# Side-chain replacements in a minibinder against a bacterial YdhG-like domain-containing protein

Target, a bacterial YdhG-like domain-containing protein: MTPFESSEVKAVFNQYSPQCKEALLTIRQLIIDTSAELTPHEKLVENLKWNQPTYTAKAGTPIRIGIFEETKIALFFHCQTTLIEQFRELFTDTLVFSKNRAIVMDPTKPLPINDLKLCIQMGLTYHSS

Starting binder: SQKEEIQVDIEEVLAQLKDPHLTDAARLILETLLALLRKEKAAPPSSRPGLRIVADKLFSLIRLVRARDEKERIAAAAQ

Backbone model:
């Protein structure tokens, strides 16, 4: 169970349409659970950047989530990382990408949980060696 | 040869997949790495460097996860 600690992050989630909110809450929980599996004794930071929920682990690069082009949802990664390029090599046929910064999904369809989990793992450990 | 080196990596990943103590997280990474290594082995030599970069990242990730899992097993056994 993962309550919001930040009222401003909670408020952003409450502004989403019902289908987008449900999908983004699922992704939020996936990020939190994945962080707890990888580094159970380190805190995952949840805040806002550009009015988007943002998740940062000590050894990772920030992962943002939000609305993409009004009707889709996305996970966003900094364009200067190599993550989206790496994800394209891994998930060419199963994930949709935008430029070098986003994994884009339809919130009305089942989410590709296993693929997203691996992408999240790679983001949360981006600076690990 | 390059294909022989990739095959050694494949066999190592297959051996790790036989570990009865493998966590779900480690299994997901190893299965993804296996599929990627098979893709690398089948690829023309010009395509392999990009695939090798991703494979090396997954090897680093699985080492991190397996080390964490082993530390947790040792701590649990000590309780």
């Amino acid at each position: 169970m993962t309550p919001f600690e930040s009222s401003e992050v909670k408020a952003v989630f409450n502004q989403y349409s019902p289908q987008c909110k449900e999908a983004l809450l699922t992704i939020r929980q996936l990020i939190i659970d994945t962080s707890a599996e990888l580094t159970p004794h380190e805190k995952l930071v949840e805040n806002l950047k550009w009015n988007q929920p943002t998740y940062t682990a000590k050894a990772g690069t920030p992962i943002r989530i939000g609305i993409f082009e009004e009707t889709k949802i996305a996970l966003f990664f900094h364009c200067q990382t190599t993550l989206i390029e790496q994800f394209r090599e891994l998930f060419t046929d199963t994930l949709v990408f935008s430029k070098n910064r986003a994994i884009v999904m339809d919130p009305t369809k089942p989410l590709p949980i296993n693929d997203l989990k691996l992408c999240i793992q790679m983001g949360l450990t981006y600076h690990s060696s | 040869s390059q294909k022989e080196e990739i095959q050694v990596d494949i066999e190592e990943v297959l051996a790790q997949l036989k570990d009865p103590h493998l966590t779900d997280a480690a299994r997901l990474i190893l299965e993804t790495l296996l599929a990627l290594l098979r893709k690398e082995k089948a690829a023309p030599p010009s395509s392999r460097p990009g695939l090798r970069i991703v494979a090396d990242k997954l090897f680093s990730l699985i080492r991190l996860v397996r080390a964490r899992d082993e530390k947790e097993r040792i701590a649990a056994a000590a309780q």

All structures and outcomes here are model predictions, plausible but not confirmed by experiment.

## Round 1: tyrosine in place of Lys39

The binder's Lys39, which hydrogen-bonds to the backbone of target Glu89, becomes tyrosine. Predicted binding is much weaker, so lysine stays. The variant cannot be placed reliably on the target; a rigid ring may be unable to mimic the flexible lysine.

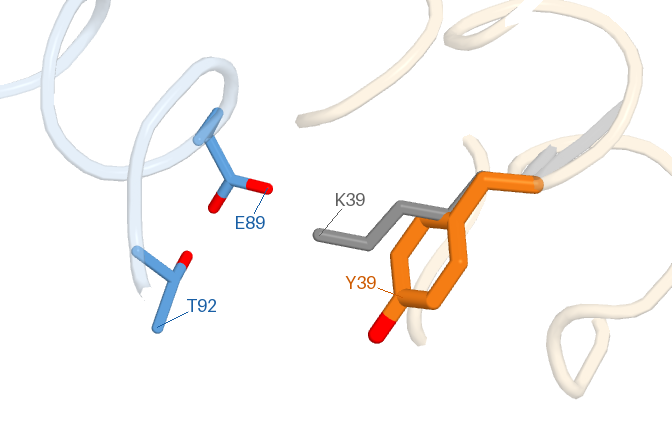
Tyrosine (orange) in place of Lys39 (gray), overlaid on the earlier pose, with target Glu89 and Thr92 (blue). These views use one predicted model apiece and draw its polar contacts as dashes; the text goes by what most predictions agree on, which may be fewer bonds.

## Round 2: tyrosine in place of Leu51

Tyrosine replaces binder Leu51, which rests against target Glu89. The result is a predicted loss, and leucine is kept. No dependable pose emerges, perhaps because the ring fits poorly beside the glutamate.

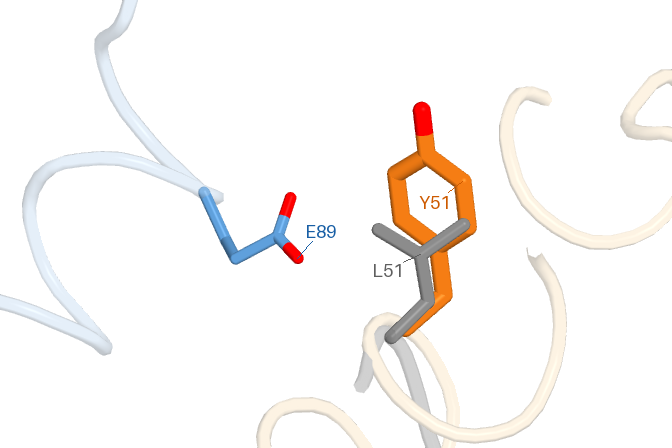
Tyrosine in place of Leu51, with target Glu89.

## Round 3: valine in place of Ile53

Binder Ile53, which only grazes target Gln86, shortens to valine. Predicted binding is essentially unchanged, and isoleucine stays. Valine makes no lasting contact, suggesting a peripheral position, while binder Arg68 gains a hydrogen bond to the backbone of target Leu38.

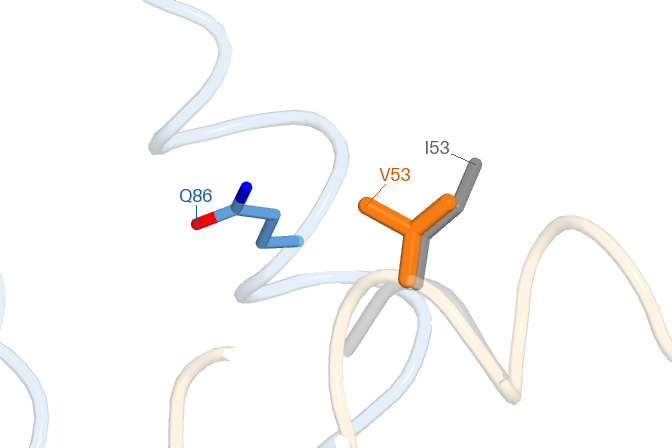
Valine in place of Ile53, with target Gln86.

## Round 4: methionine in place of Val54

Binder Val54, seated against target Gln86, Glu89 and Leu90, becomes methionine. Predicted binding weakens, so valine remains. The new pose is uncertain, but the longer side chain may crowd this target helix.

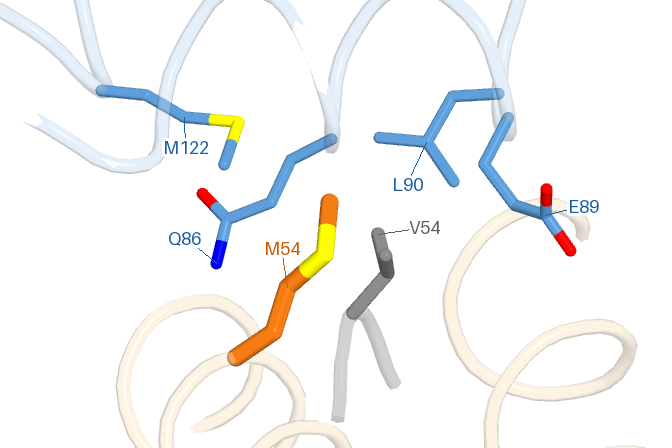
Methionine in place of Val54, with target Gln86, Glu89, Leu90 and Met122.

## Round 5: isoleucine in place of Leu58, histidine in place of Leu61

Binder Leu58 and Leu61, touching target Leu118 and Thr125 respectively, become isoleucine and histidine. A large predicted loss follows, and neither is kept. The model finds no convincing pose; altered branching, added polarity or both could disturb the packing.

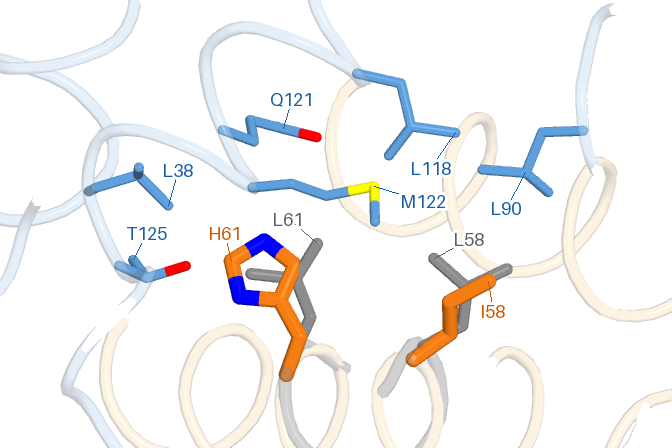
Isoleucine and histidine in place of Leu58 and Leu61, overlaid on the earlier pose, with target residues including Leu118 and Thr125.

## Round 6: glutamate in place of Ile29

Glutamate replaces binder Ile29, which lies against target Gln121. Predicted binding is far weaker, and isoleucine stays. The variant's placement is unclear, but partly burying a charge where a hydrophobic group sat is probably costly.

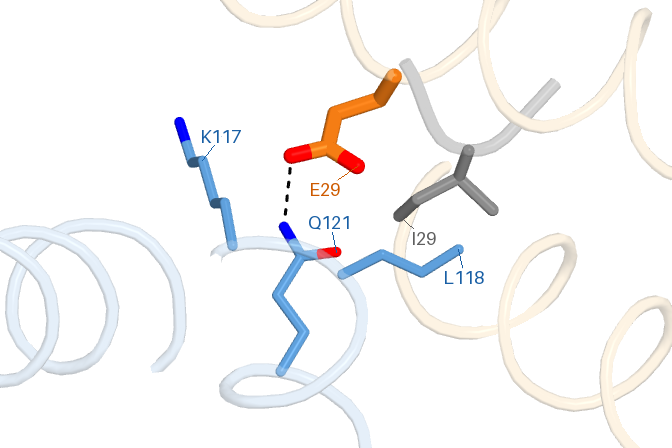
Glutamate in place of Ile29, with target Lys117, Leu118 and Gln121.

## Round 7: glutamate in place of Lys57, isoleucine in place of Val65

Binder Lys57, brushing target Gln86 and Tyr126, becomes glutamate, while binder Val65, just reaching target Leu38, becomes isoleucine. The pair brings a large predicted loss and is dropped. No reliable pose results, and such light contacts do not explain the effect.

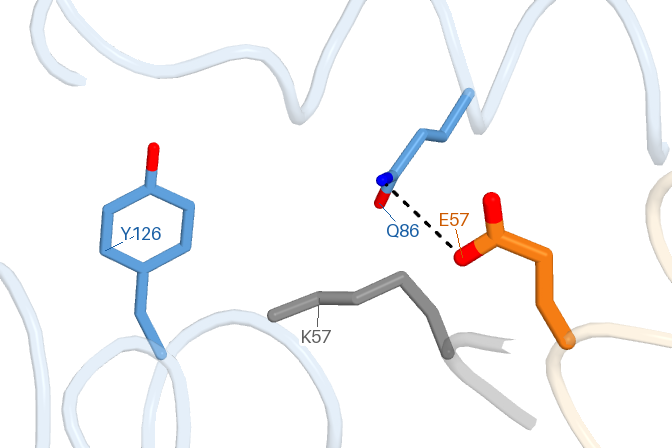
Glutamate in place of Lys57, with target Gln86 and Tyr126.

## Round 8: histidine in place of Val54

Histidine replaces binder Val54, which contacts target Gln86, Glu89 and Leu90. Predicted binding is much weaker, so valine is retained. The contacts are unresolved, though a bulky polar ring plausibly suits this space even less than methionine.

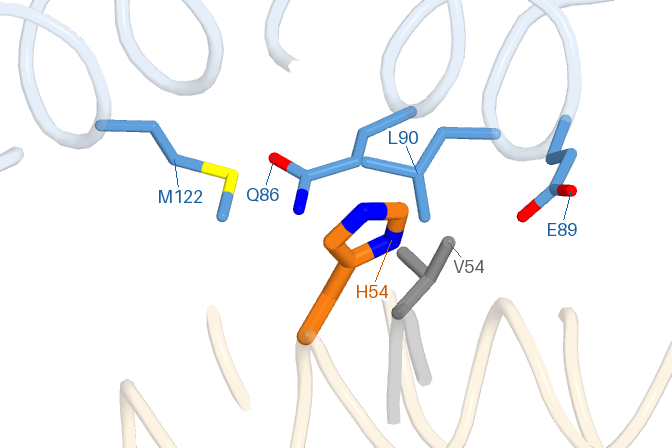
Histidine in place of Val54, with target Gln86, Glu89, Leu90 and Met122.

## Round 9: tryptophan in place of Thr32

Binder Thr32, which meets target Leu118, becomes tryptophan. The predicted loss is large, and threonine stays. The model settles on no clear pose, possibly because the large indole holds the surfaces apart.

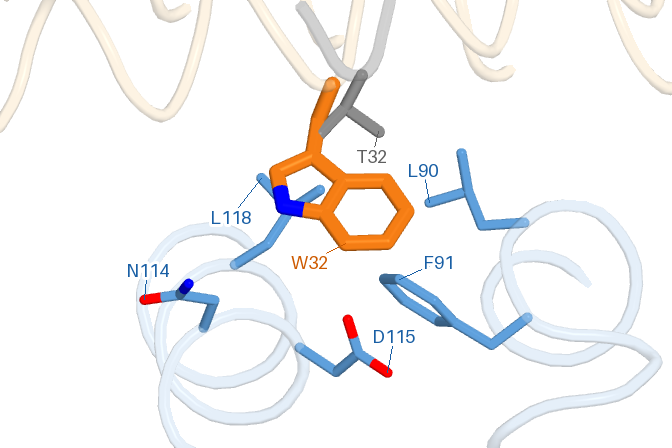
Tryptophan in place of Thr32, with target residues including Leu90, Phe91 and Leu118.

## Round 10: isoleucine in place of Leu36

Isoleucine replaces binder Leu36, which leans on target Leu90. With predicted binding weaker, leucine remains. The pose is uncertain, but these isomers are similarly hydrophobic, so shape or isoleucine's lower helix preference probably matters.

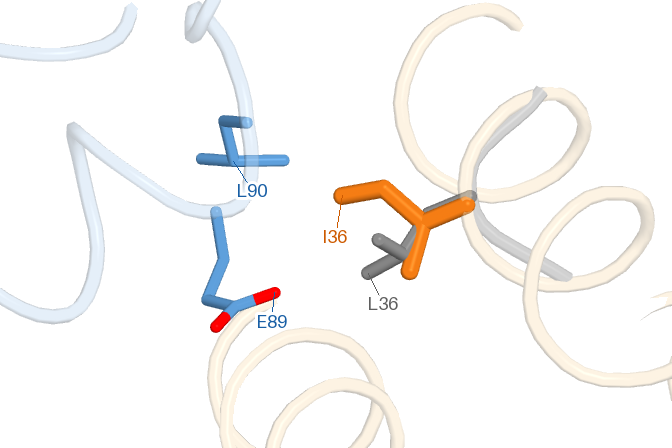
Isoleucine in place of Leu36, overlaid on the earlier pose, with target Glu89 and Leu90.

## Round 11: tyrosine in place of Leu58

Binder Leu58, packed against target Leu118, becomes tyrosine. This gives a predicted loss and is set aside. No trustworthy pose is available; the hydrophobic patch may accommodate the ring or its hydroxyl poorly.

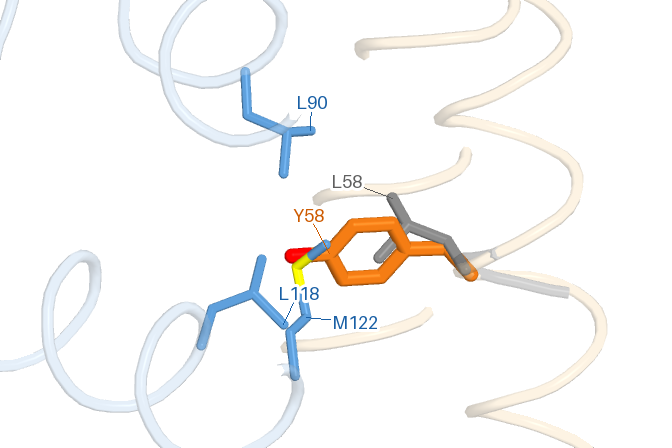
Tyrosine in place of Leu58, overlaid on the earlier pose, with target Leu90, Leu118 and Met122.

## Round 12: leucine in place of Val54, isoleucine in place of Arg68

Binder Val54, against target Gln86, Glu89 and Leu90, becomes leucine, and binder Arg68, against target Pro40, becomes isoleucine. Predicted binding is weaker, and both are dropped. The pose is unresolved. Crowding at position 54 would fit the methionine and histidine results, but either replacement could contribute.

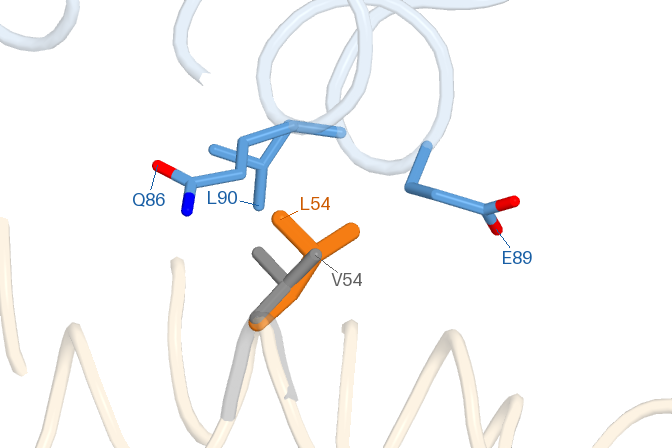
Leucine in place of Val54, overlaid on the earlier pose, with target Gln86, Glu89 and Leu90.

## Round 13: tyrosine in place of Gly50, glutamine in place of Leu64

Tyrosine replaces binder Gly50, which skims target Glu89, and glutamine replaces binder Leu64, which contacts target Thr125. A predicted loss leaves the starting binder as the best design so far. Without a clear pose, added bulk and lost hydrophobic packing are both possible causes.

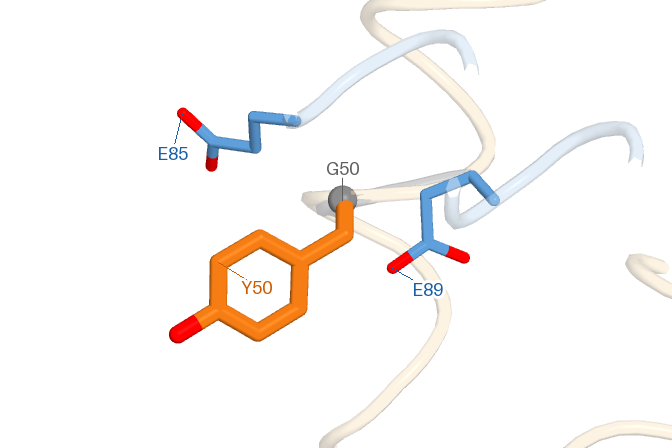
Tyrosine in place of Gly50, overlaid on the earlier pose, with target Glu85 and Glu89.

## Round 14: arginine in place of Leu51

Binder Leu51, resting against target Glu89, becomes arginine. Predicted binding is stronger, making this the best design so far. Arg51 keeps the packing and adds a salt bridge to Glu89. Binder Arg48 also pairs with that glutamate, while binder Lys39 loses its hydrogen bond. The likely advantage is a complementary charge, which leucine and tyrosine lack.

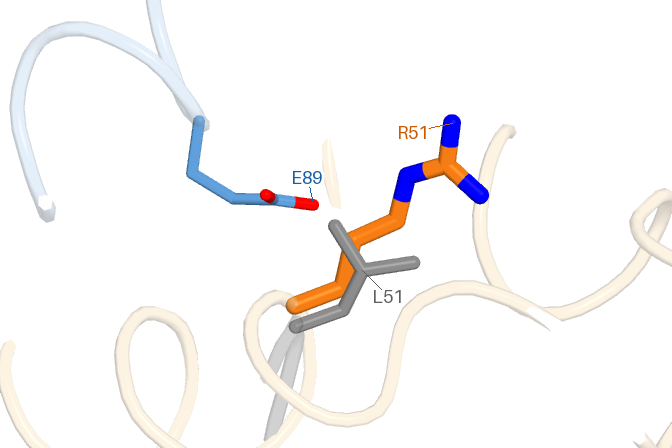
Arginine in place of Leu51, with target Glu89.

## Round 15: phenylalanine in place of Leu28

Phenylalanine replaces binder Leu28, which touches target Asn114 and Lys117. The predicted gain is large, and Phe28 is carried forward with Arg51. The ring contacts target Phe91, Asn114, Asp115 and Leu118. Binder Thr32 now reaches target Leu90 and Phe91, and binder Leu58 also meets Leu90, while binder Val54 leaves target Glu89. The broader aromatic group probably fills this partly hydrophobic surface better and helps seat its neighbours.

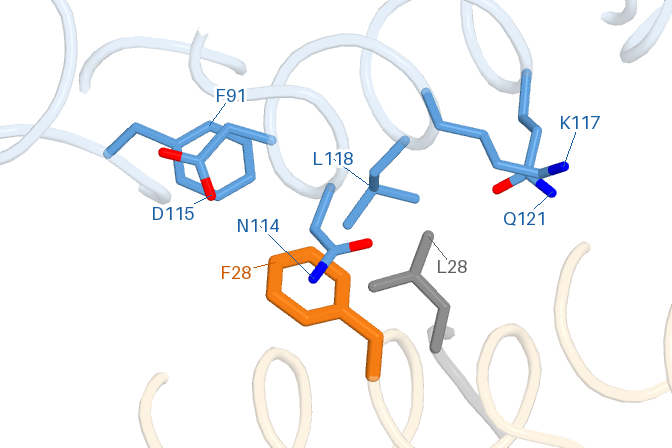
Phenylalanine in place of Leu28, with target residues including Phe91, Asn114, Asp115 and Leu118.

## Round 16: glutamate in place of Arg68

Binder Arg68, now touching target Pro40 and hydrogen-bonding to the backbone of target Glu37, becomes glutamate. Predicted binding hardly moves, so arginine stays. Glu68 keeps only the Pro40 contact, and binder Leu58 loses target Leu118. Charge appears to matter little here.

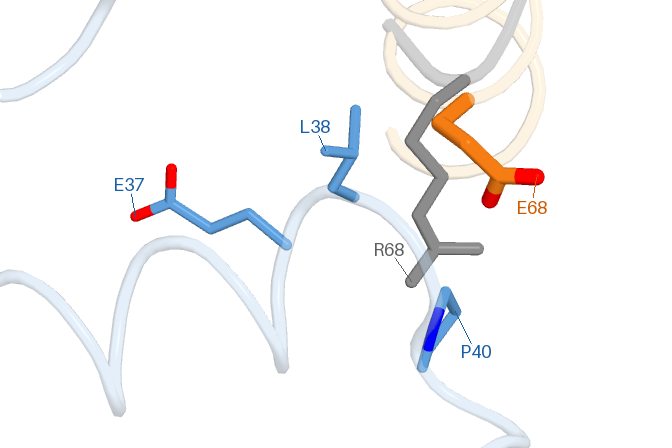
Glutamate in place of Arg68, with target Glu37, Leu38 and Pro40.

## Round 17: tyrosine in place of Arg68

Tyrosine replaces the same binder arginine beside target Glu37 and Pro40. There is no clear predicted change, and it is not adopted. Tyr68 lies against Glu37, binder Lys57 gains packing with target Thr125, and binder Thr32 loses target Phe91. These shifts may offset one another.

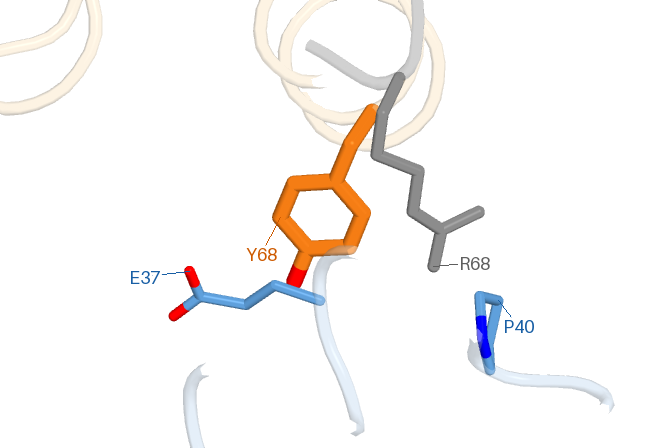
Tyrosine in place of Arg68, with target Glu37 and Pro40.

## Round 18: lysine in place of Arg48

Arg48, in a binder loop and salt-bridged to target Glu89, becomes lysine. Predicted binding is about the same, and arginine remains. Lys48 pairs with target Glu85 instead, and binder Arg68 loses its hydrogen bond to target Glu37. One salt bridge seems to substitute for the other.

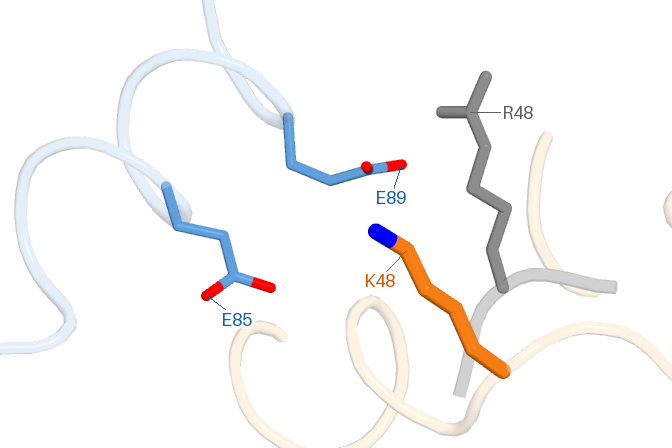
Lysine in place of Arg48, with target Glu85 and Glu89.

## Round 19: asparagine in place of Ala25, arginine in place of Glu72

Binder Ala25, which grazes target Lys117, becomes asparagine, and binder Glu72, which has no persistent target contact, becomes arginine. Together they give a predicted gain over the best design so far, and both are kept.

Asn25 rests on Lys117 and hydrogen-bonds to target Gln121. Arg72 lies against target Glu37 and hydrogen-bonds to its backbone. Binder Arg68 shifts its hydrogen bond to the backbone of target Leu38, and binder Lys57 loses one to that of target Thr125. New polar contacts at both ends of the interface probably help, though neither replacement is tested alone.

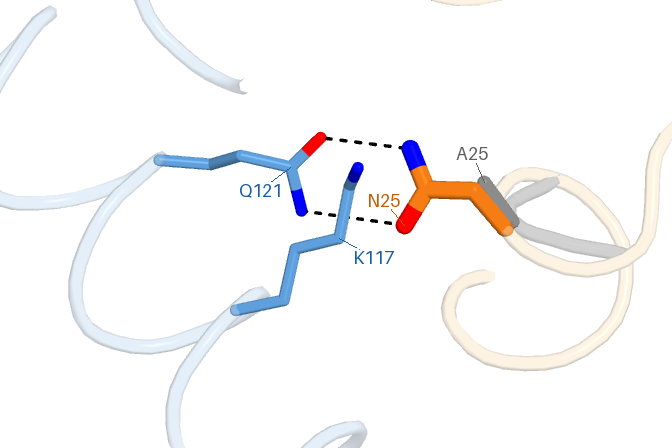
Asparagine in place of Ala25, with target Lys117 and Gln121.

## The resulting design and the target's preferences

The best design overall carries Asn25, Phe28, Arg51 and Arg72, and its predicted binding is much stronger than the starting binder's.

Final binder: SQKEEIQVDIEEVLAQLKDPHLTDNARFILETLLALLRKEKAAPPSSRPGRRIVADKLFSLIRLVRARDEKRRIAAAAQ

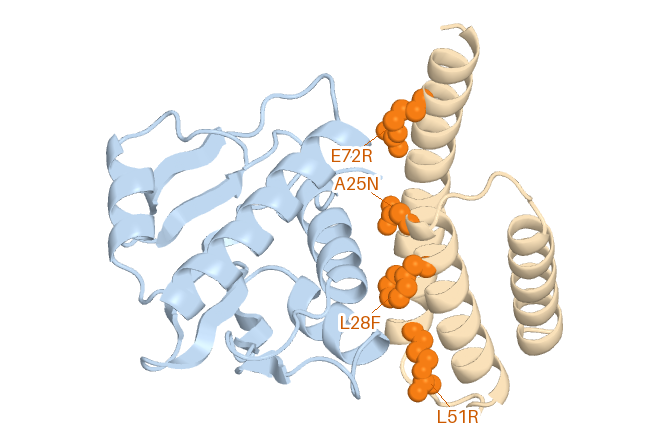
The final complex, with the target pale blue, the binder pale orange and side chains that differ from the start as orange spheres.

The predictions favor a closely fitted hydrophobic centre over target Leu90, Phe91 and Leu118. The binder supplies it from two helices, with an aromatic ring at position 28, compact side chains at 32 and 54, and leucines at 36 and 58. Around that centre, they favor positive charge at binder positions 48 and 51 near target Glu89, and, as a pair, hydrogen-bonding residues at 25 and 72 facing target Gln121 and Glu37. Binder Leu61 and Leu64 cover target Leu38, while position 68 tolerates varied chemistry.

On the binder, the predictions argue against extra bulk at 32 or 54, tyrosine at 39, 51 or 58, glutamate at 29, and even the seemingly mild isoleucine at 36.